# Designing a minibinder for the disaggregatase related repeat

The target is the disaggregatase related repeat from Longilinea arvoryzae.

Target sequence: MIDIRPDFNGEMRGLLRFDLSAIPAGATILSAHLYLTPTDANNGQVNMIYRLTSNWYEETATWNEPWGVPGGDYDPASLYGDFDAGSTGCVTRVDVTNLITGWVDGTYANYGLLITAAGPRSFARYISKDDPAHPDLAPRLDVVYIP

Starting binder: GRLSLEAQTIVKIFENREAAERFIRRARRAGIEVRVREPEDPSREVYRARLRREGGRLVAYVEI

A model of the two together, with the target as the first chain:
């Protein structure tokens, strides 16, 4: 019997990378927060943030390329944050201090981060819309450091 | 020292065409401009999107 898999309607994941070169070598990271705004939030959808372990390029990365495991190569023991997507348009704040510290101090290569969904529906919702009442909803990273 | 950074690179990857089509519909509903292109090699099912800030707004470039 061939059954349609209604719970498998295709997953989507986010790949994000930030240029940290403005932070001086040897800086101490006091705090780092990632700000995300879901565009299609729903009830109790939990998103996970992992550190990517393979390099990738924005021009070529797909679900299959360049990964050893389709969907992105990441360290599953390196959960740096999880968050409930909440309501559509609500800003979600994730503490990523340990992740940014490991990139800045050279413990890890900065291959960026993977946003995944846990739960029956695929997905990290991503993205803000331009709304005059909500002036900048794109993913942002705020870092406070001591040189 | 304090920095507020936008992502240098934002890519979405999709497991299949249905996921990419769902993204297109939701992005347009959210007011994001979506530009759809066929892949250079149509025999490869690549299904991906790149998001870029252009003129103060986000634009999604989707390969489907």
């Amino acid at each position: 019997m061939i059954d349609i898999r209604p719970d498998f309607n295709g997953e989507m994941r986010g790949l994000l990378r930030f240029d940290l070169s403005a932070i001086p070598a040897g800086a101490t990271i006091l705090s780092a927060h990632l700000y995300l705004t879901p565009t299609d939030a729903n009830n109790g959808q939990v998103n996970m943030i992992y550190r990517l372990t393979s390099n990738w390029y924005e021009e070529t990365a797909t679900w299959n390329e360049p990964w050893g495991v389709p969907g992105g190569d990441y360290d599953p023991a390196s959960l740096y944050g999880d968050f409930d997507a909440g309501s559509t348009g609500c800003v979600t704040r994730v503490d990523v201090t340990n992740l940014i510290t490991g990139w800045v101090d050279g413990t890890y290569a900065n291959y960026g981060l993977l946003i995944t969904a846990a739960g029956p529906r695929s997905f990290a919702r991503y993205i803000s819309k331009d709304d005059p009442a909500h002036p900048d909803l794109a993913p942002r990273l705020d870092v406070v450091y001591i040189p | 020292g304090r920095l507020s950074l936008e992502a240098q690179t934002i890519v979405k990857i999709f497991e299949n065409r249905e996921a990419a089509e769902r993204f297109i519909r939701r992005a347009r509903r959210a007011g994001i401009e979506v530009r759809v292109r066929e892949p250079e090699d149509p025999s490869r099912e690549v299904y991906r999107a790149r998001l870029r800030r252009e003129g103060g707004r986000l634009v999604a470039y989707v390969e489907i």

All structures here are computer models, and the effects on binding are predicted from them rather than measured.

## 1. Gly1Glu and Glu6Leu

Q: Binder Gly1 pairs its backbone with target Tyr145, while Glu6 grazes target Phe18 and Pro139. What do Gly1Glu and Glu6Leu do?

A: Predicted affinity decreases, so the starting design stays. Glu1 rests against target Tyr145 and Pro147, and Leu6 against target Arg140, but binder Arg2, Leu3 and Gln8 lose some packing. Those losses may outweigh the gains.

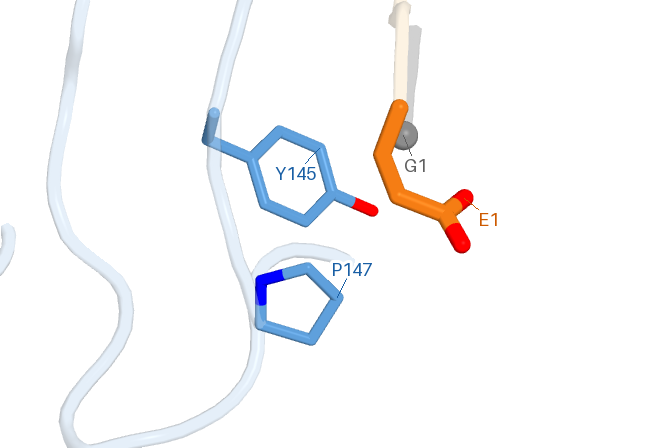
Gly1Glu beside target Tyr145 and Pro147, with the old residue gray, the new one orange and the target blue. These views use one predicted model apiece and draw its polar contacts as dashes; the text goes by what most predictions agree on, which may be fewer bonds.

## 2. Phe14Ala and Arg48His

Q: Binder Phe14 touches target Met12, and Arg48 hydrogen-bonds to the target backbone at Glu58, Glu59 and Ala61. How does a variant with Phe14Ala and Arg48His fare?

A: It ranks far worse and is dropped. No reliable binding arrangement emerges. Both side chains shorten and might no longer reach their partners, though their effects cannot be separated.

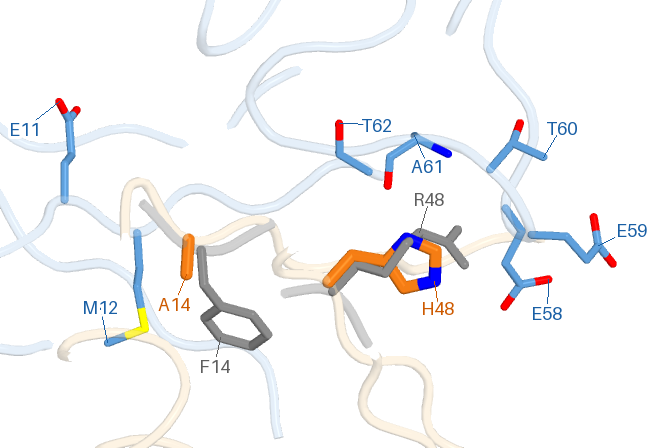
Arg48His and Phe14Ala with target Met12, Glu58, Glu59 and Ala61.

## 3. Leu5Ala and Ile13Thr

Q: Binder Leu5 leans on target Leu141, and Ile13 nestles among target Arg13, Leu15, Thr62, Trp63 and Gly71. What follows from Leu5Ala and Ile13Thr?

A: The pair is predicted to be harmful and is not kept. Both positions retain their backbone bonds, but Ala5 loses its packing and Thr13 packs only against target Thr62 and Trp63. Smaller, more polar threonine probably fills this pocket less well.

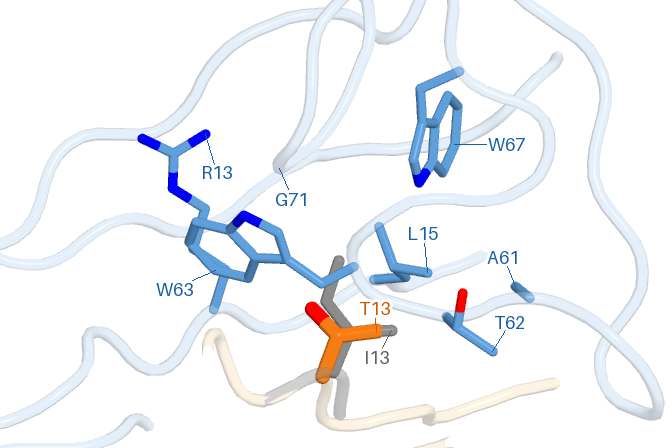
Ile13Thr among target Arg13, Leu15, Thr62 and Trp63.

## 4. Lys12Glu

Q: Lys12, on the binder's second strand, only brushes target Arg13 and Tyr126. Does reversing its charge with Lys12Glu matter?

A: The substitution is predicted to be harmless, ranking about the same, and is not adopted. Glu12 meets target Ile2 and Asp3 and hydrogen-bonds to the latter's backbone. Charge here seems to matter little.

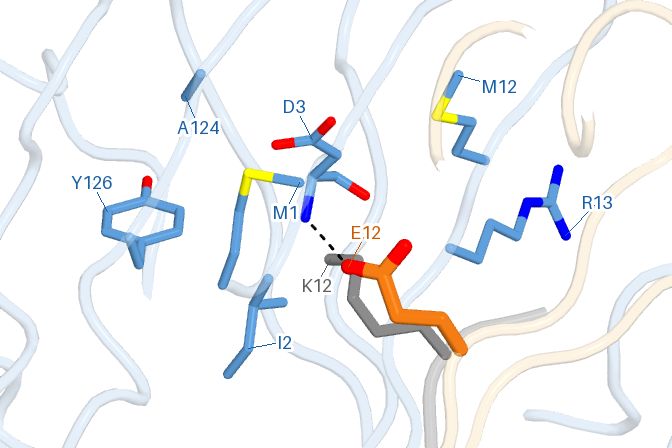
Lys12Glu near target Ile2, Asp3, Arg13 and Tyr126.

## 5. Leu5Val

Q: On the binder's first strand, Leu5 both packs against target Leu141 and pairs with its backbone. What does Leu5Val do alone?

A: Predicted affinity increases, making this the best design so far. Val5 keeps the backbone bond without the packing, and binder Leu3 shifts from target Ala22 to Leu20. These contacts hardly explain the gain; a nonpolar residue that favors strand geometry may steady the pairing.

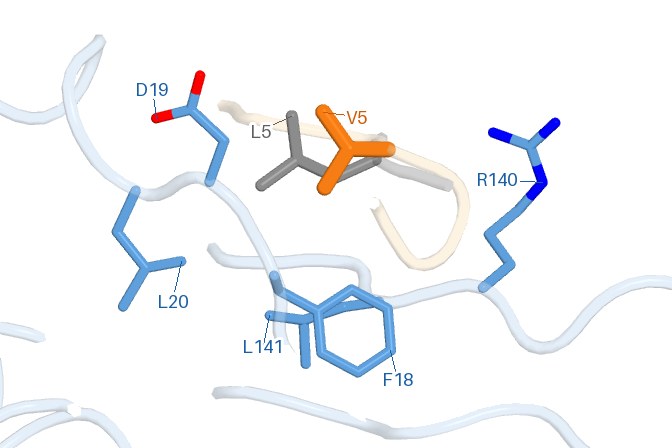
Leu5Val beside target Phe18, Leu20 and Leu141.

## 6. Leu3Lys and Asn16Ser

Q: Binder Leu3 lies against target Leu20 and Ile23, while loop residue Asn16 skims target Phe8, Asn9 and Gly10. What happens with Leu3Lys and Asn16Ser?

A: This variant is expected to be a much weaker binder and is set aside. Ser16 hydrogen-bonds to the backbone of target Asn9, but Lys3 trades target Leu20 and Ile23 for Ala22 and Tyr145. A charge probably suits that hydrophobic patch poorly.

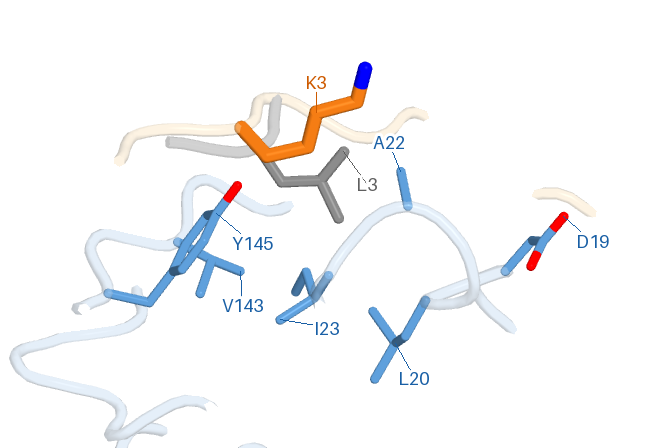
Leu3Lys with target Leu20, Ala22, Ile23 and Tyr145.

## 7. Asn16Gly and Leu58Pro

Q: Binder Asn16 has little target contact, whereas Leu58, on the fifth strand, rests on target Leu137 and Ala138. How do Asn16Gly and Leu58Pro perform?

A: Predicted affinity decreases sharply, and neither is kept. Gly16 has no lasting contact, Pro58 meets target Asp130 instead, and binder Arg22 loses its bond to target Asn9. Proline may distort the strand, and glycine may loosen the loop.

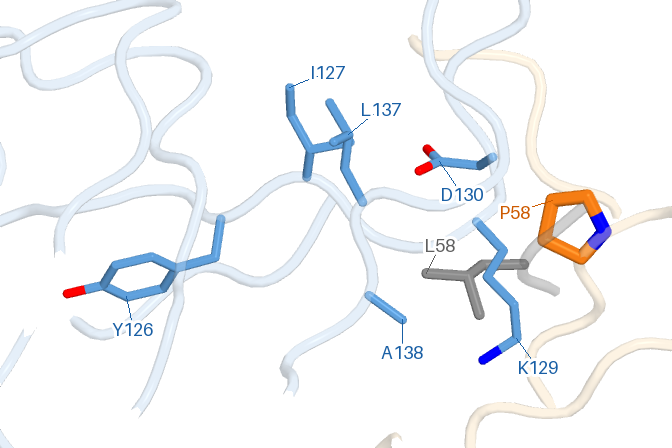
Leu58Pro near target Asp130, Leu137 and Ala138.

## 8. Phe14Leu and Arg52Leu

Q: Binder Phe14 contacts target Met12, and Arg52, on the fourth strand, forms a salt bridge with target Glu58. What comes of Phe14Leu and Arg52Leu?

A: The variant ranks far worse than the best design so far. Leu14 still reaches target Met12, but Leu52 cannot form the salt bridge and merely grazes target Asp130. Losing the charge pair, the aromatic ring or both could be responsible.

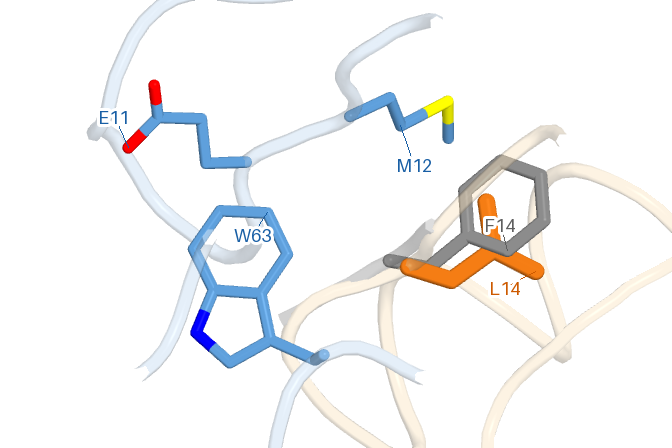
Phe14Leu beside target Glu11, Met12 and Trp63.

## 9. Ile13Trp

Q: Binder Ile13 occupies the pocket around target Leu15, Thr62 and Trp63. What is the effect of Ile13Trp?

A: It is predicted to be very harmful, so isoleucine stays. Trp13 newly reaches target Ala61, Trp67 and Gly72 but stops packing against target Arg13. Binder Arg22 and Leu58 also lose contacts with target Gly10 and Ala138, respectively. The bulky ring may nudge the binder out of position.

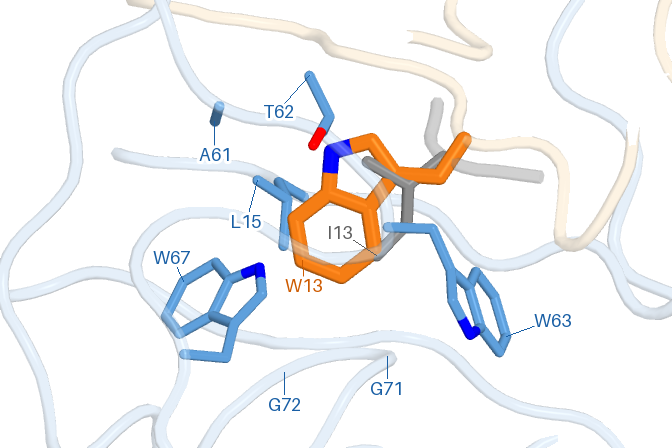
Ile13Trp among target Leu15, Ala61, Trp63, Trp67 and Gly72.

## 10. Gly1Met and Thr9Val

Q: Binder Gly1 pairs with the backbone of target Tyr145. Thr9 does likewise with target Arg17 and touches target Trp56 and Glu58. What do Gly1Met and Thr9Val bring?

A: The variant is expected to be a stronger binder and becomes the best design so far. Both positions keep their contacts, while Met1 adds packing with target Tyr145 and Pro147, and Val9 with target Arg17. Either may help by burying more nonpolar surface.

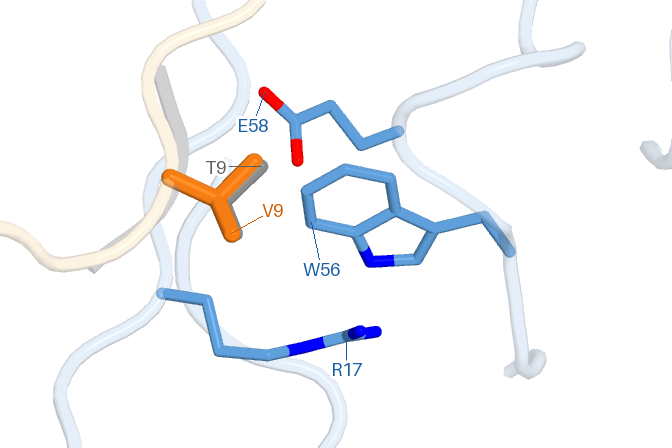
Thr9Val with target Arg17, Trp56 and Glu58.

## 11. Val5Thr and Ile13Val

Q: Binder Val5 bonds to the backbone of target Leu141, and Ile13 sits by target Leu15 and Trp63. Where do Val5Thr and Ile13Val leave the design?

A: It ranks far worse, with no dependable placement on the target, and both substitutions are discarded. Threonine adds polarity at position 5, and valine may underfill the pocket at 13; either could contribute.

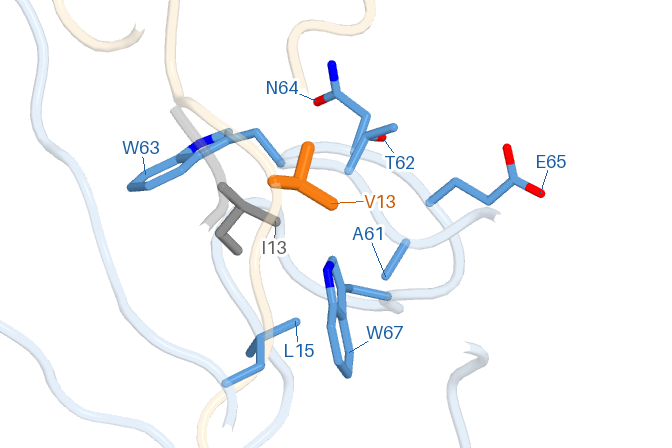
Ile13Val, overlaid on the earlier design's pose, with target Leu15, Thr62 and Trp63.

## 12. Ala7Met and Arg26Lys

Q: In a binder loop, Ala7 touches target Phe18 and bonds to the backbone of target Pro139. Helix residue Arg26 contacts target Phe123 and forms a salt bridge with target Asp40. What about Ala7Met with Arg26Lys?

A: Predicted affinity decreases, and the pair is dropped. Met7 extends its packing to target Leu16, Arg17 and Pro139, but binder Gln8 loses packing and its backbone bond to target Arg17. Lys26 gives up the salt bridge. Crowding in the loop is one plausible cause.

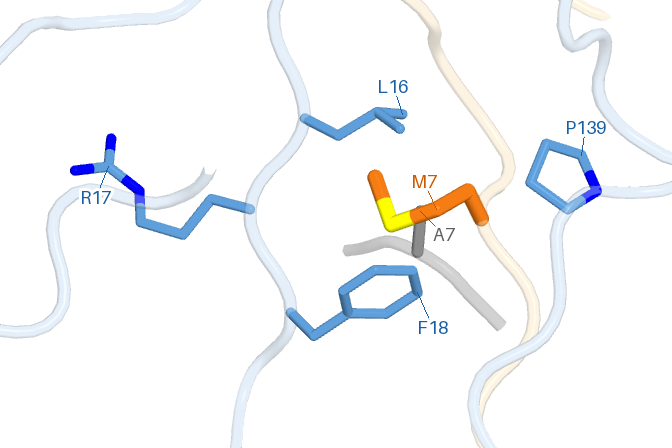
Ala7Met beside target Leu16, Arg17, Phe18 and Pro139.

## 13. Val5Glu and Glu6Pro

Q: Binder Val5 pairs with target Leu141, and Glu6 now rests on target Ala138. How does the design respond to Val5Glu and Glu6Pro?

A: A much weaker binder is expected, so neither is retained. Glu5 keeps the backbone bond, Pro6 makes only glancing contact, and binder Val9 loses packing with target Arg17. Proline may disturb the strand, while position 5 may tolerate charge poorly.

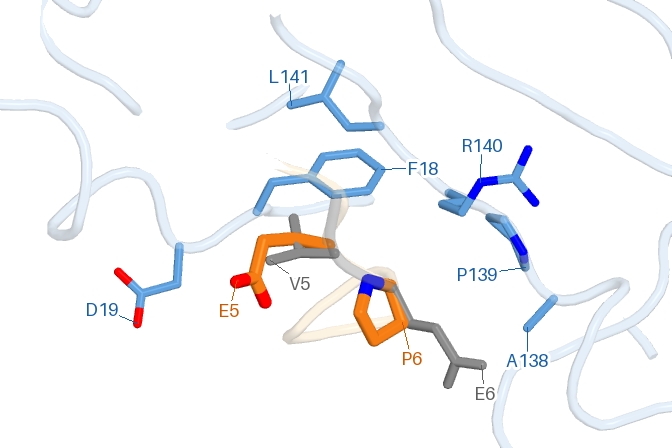
Val5Glu and Glu6Pro near target Phe18, Ala138 and Leu141.

## 14. Ser4Thr and Val5Leu

Q: Binder Ser4 hydrogen-bonds to target Arg140 and Asp142, next to Val5's pairing with target Leu141. What results from Ser4Thr and Val5Leu?

A: Predicted affinity decreases greatly, and both are rejected. Leu5 regains packing with target Leu141, but Thr4 hydrogen-bonds only to target Asp142, and binder Glu6, Gln8 and Val9 lose some packing. This fits the earlier preference for valine, although Thr4 may share the cost.

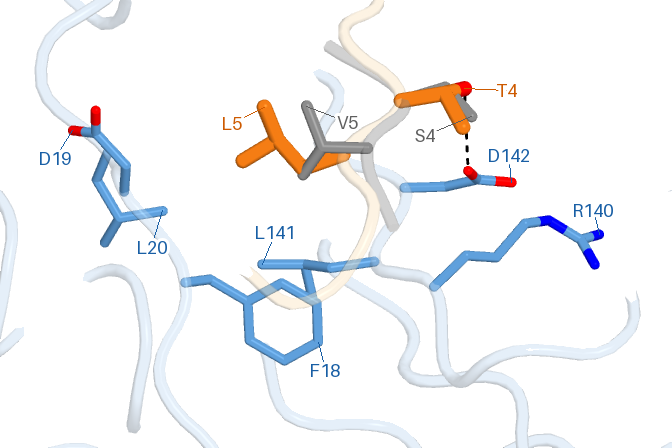
Val5Leu and Ser4Thr with target Arg140, Leu141 and Asp142.

## 15. Lys12Phe and Val46Pro

Q: Binder Lys12 lightly touches target Arg13 and Gly14, and loop residue Val46 skims target Thr62. What do Lys12Phe and Val46Pro change?

A: Together they are predicted to be helpful and are carried forward. Phe12 settles against target Gly14, Tyr126 and Ile127, a surface that likely suits an aromatic ring. Pro46 stays peripheral but may reshape its loop: binder Glu45 gains a hydrogen bond to target Asn64, while binder Arg44 loses its salt bridge with target Glu65. Neither substitution can take sole credit.

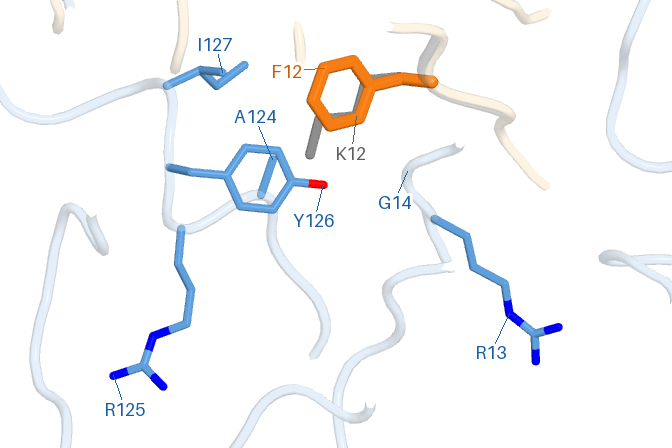
Lys12Phe beside target Gly14, Tyr126 and Ile127.

## 16. Glu15Lys and Asn16Gln

Q: Binder Glu15 touches target Gly10 and Trp63 and bonds to the backbone of like-charged target Glu11. Binder Asn16 grazes target Asn9 and Gly10. How do Glu15Lys and Asn16Gln compare?

A: Predicted affinity is essentially unchanged, and the best design so far stands. Lys15 removes the like-charge pairing, and Gln16 makes little contact. Binder Glu18 and Arg22 lose hydrogen bonds to target Asn9 and Gly10, respectively, perhaps cancelling any benefit.

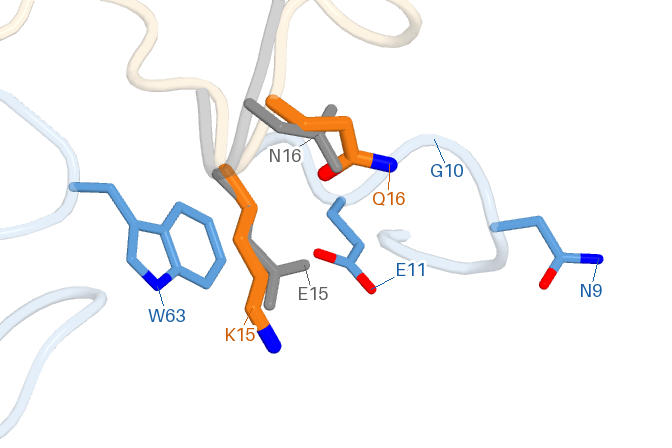
Glu15Lys and Asn16Gln near target Asn9, Gly10, Glu11 and Trp63.

## What this target wants from a binder

The best design overall carries Gly1Met, Leu5Val, Thr9Val, Lys12Phe and Val46Pro. It ranks far better than the start, and its interface is predicted with confidence.

Final binder: MRLSVEAQVIVFIFENREAAERFIRRARRAGIEVRVREPEDPSREPYRARLRREGGRLVAYVEI

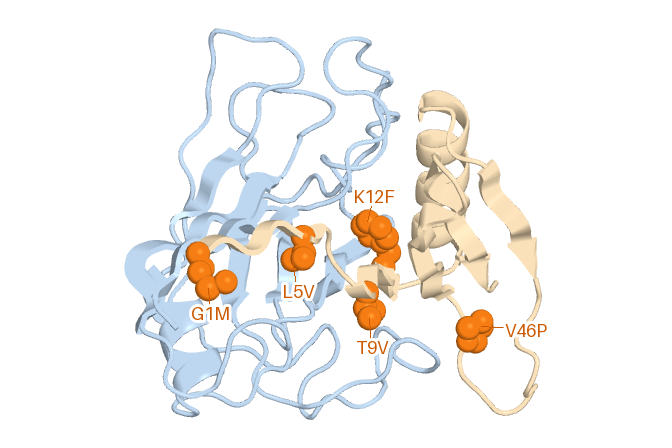
The final complex, with the target pale blue, the binder pale orange and side chains that differ from the start as orange spheres.

The predictions favor a binder whose first strand pairs with the target backbone at Leu141, Val143 and Tyr145, and whose second pairs at Arg13, Leu15 and Arg17. Along these strands they favor well-fitted nonpolar side chains, most clearly binder Val5 and Ile13. Support for binder Met1, Leu3, Val9, Phe12 and Phe14 comes from paired substitutions and is less certain.

With the same caution, they favor small residues at binder positions 4 and 7, leucine at 58, and arginines at 48 and 52 to engage the target loop around Glu58. They argue against tryptophan at binder position 13 and, more tentatively, against smaller residues there, polar or charged residues at 3 and 5, and proline within strands.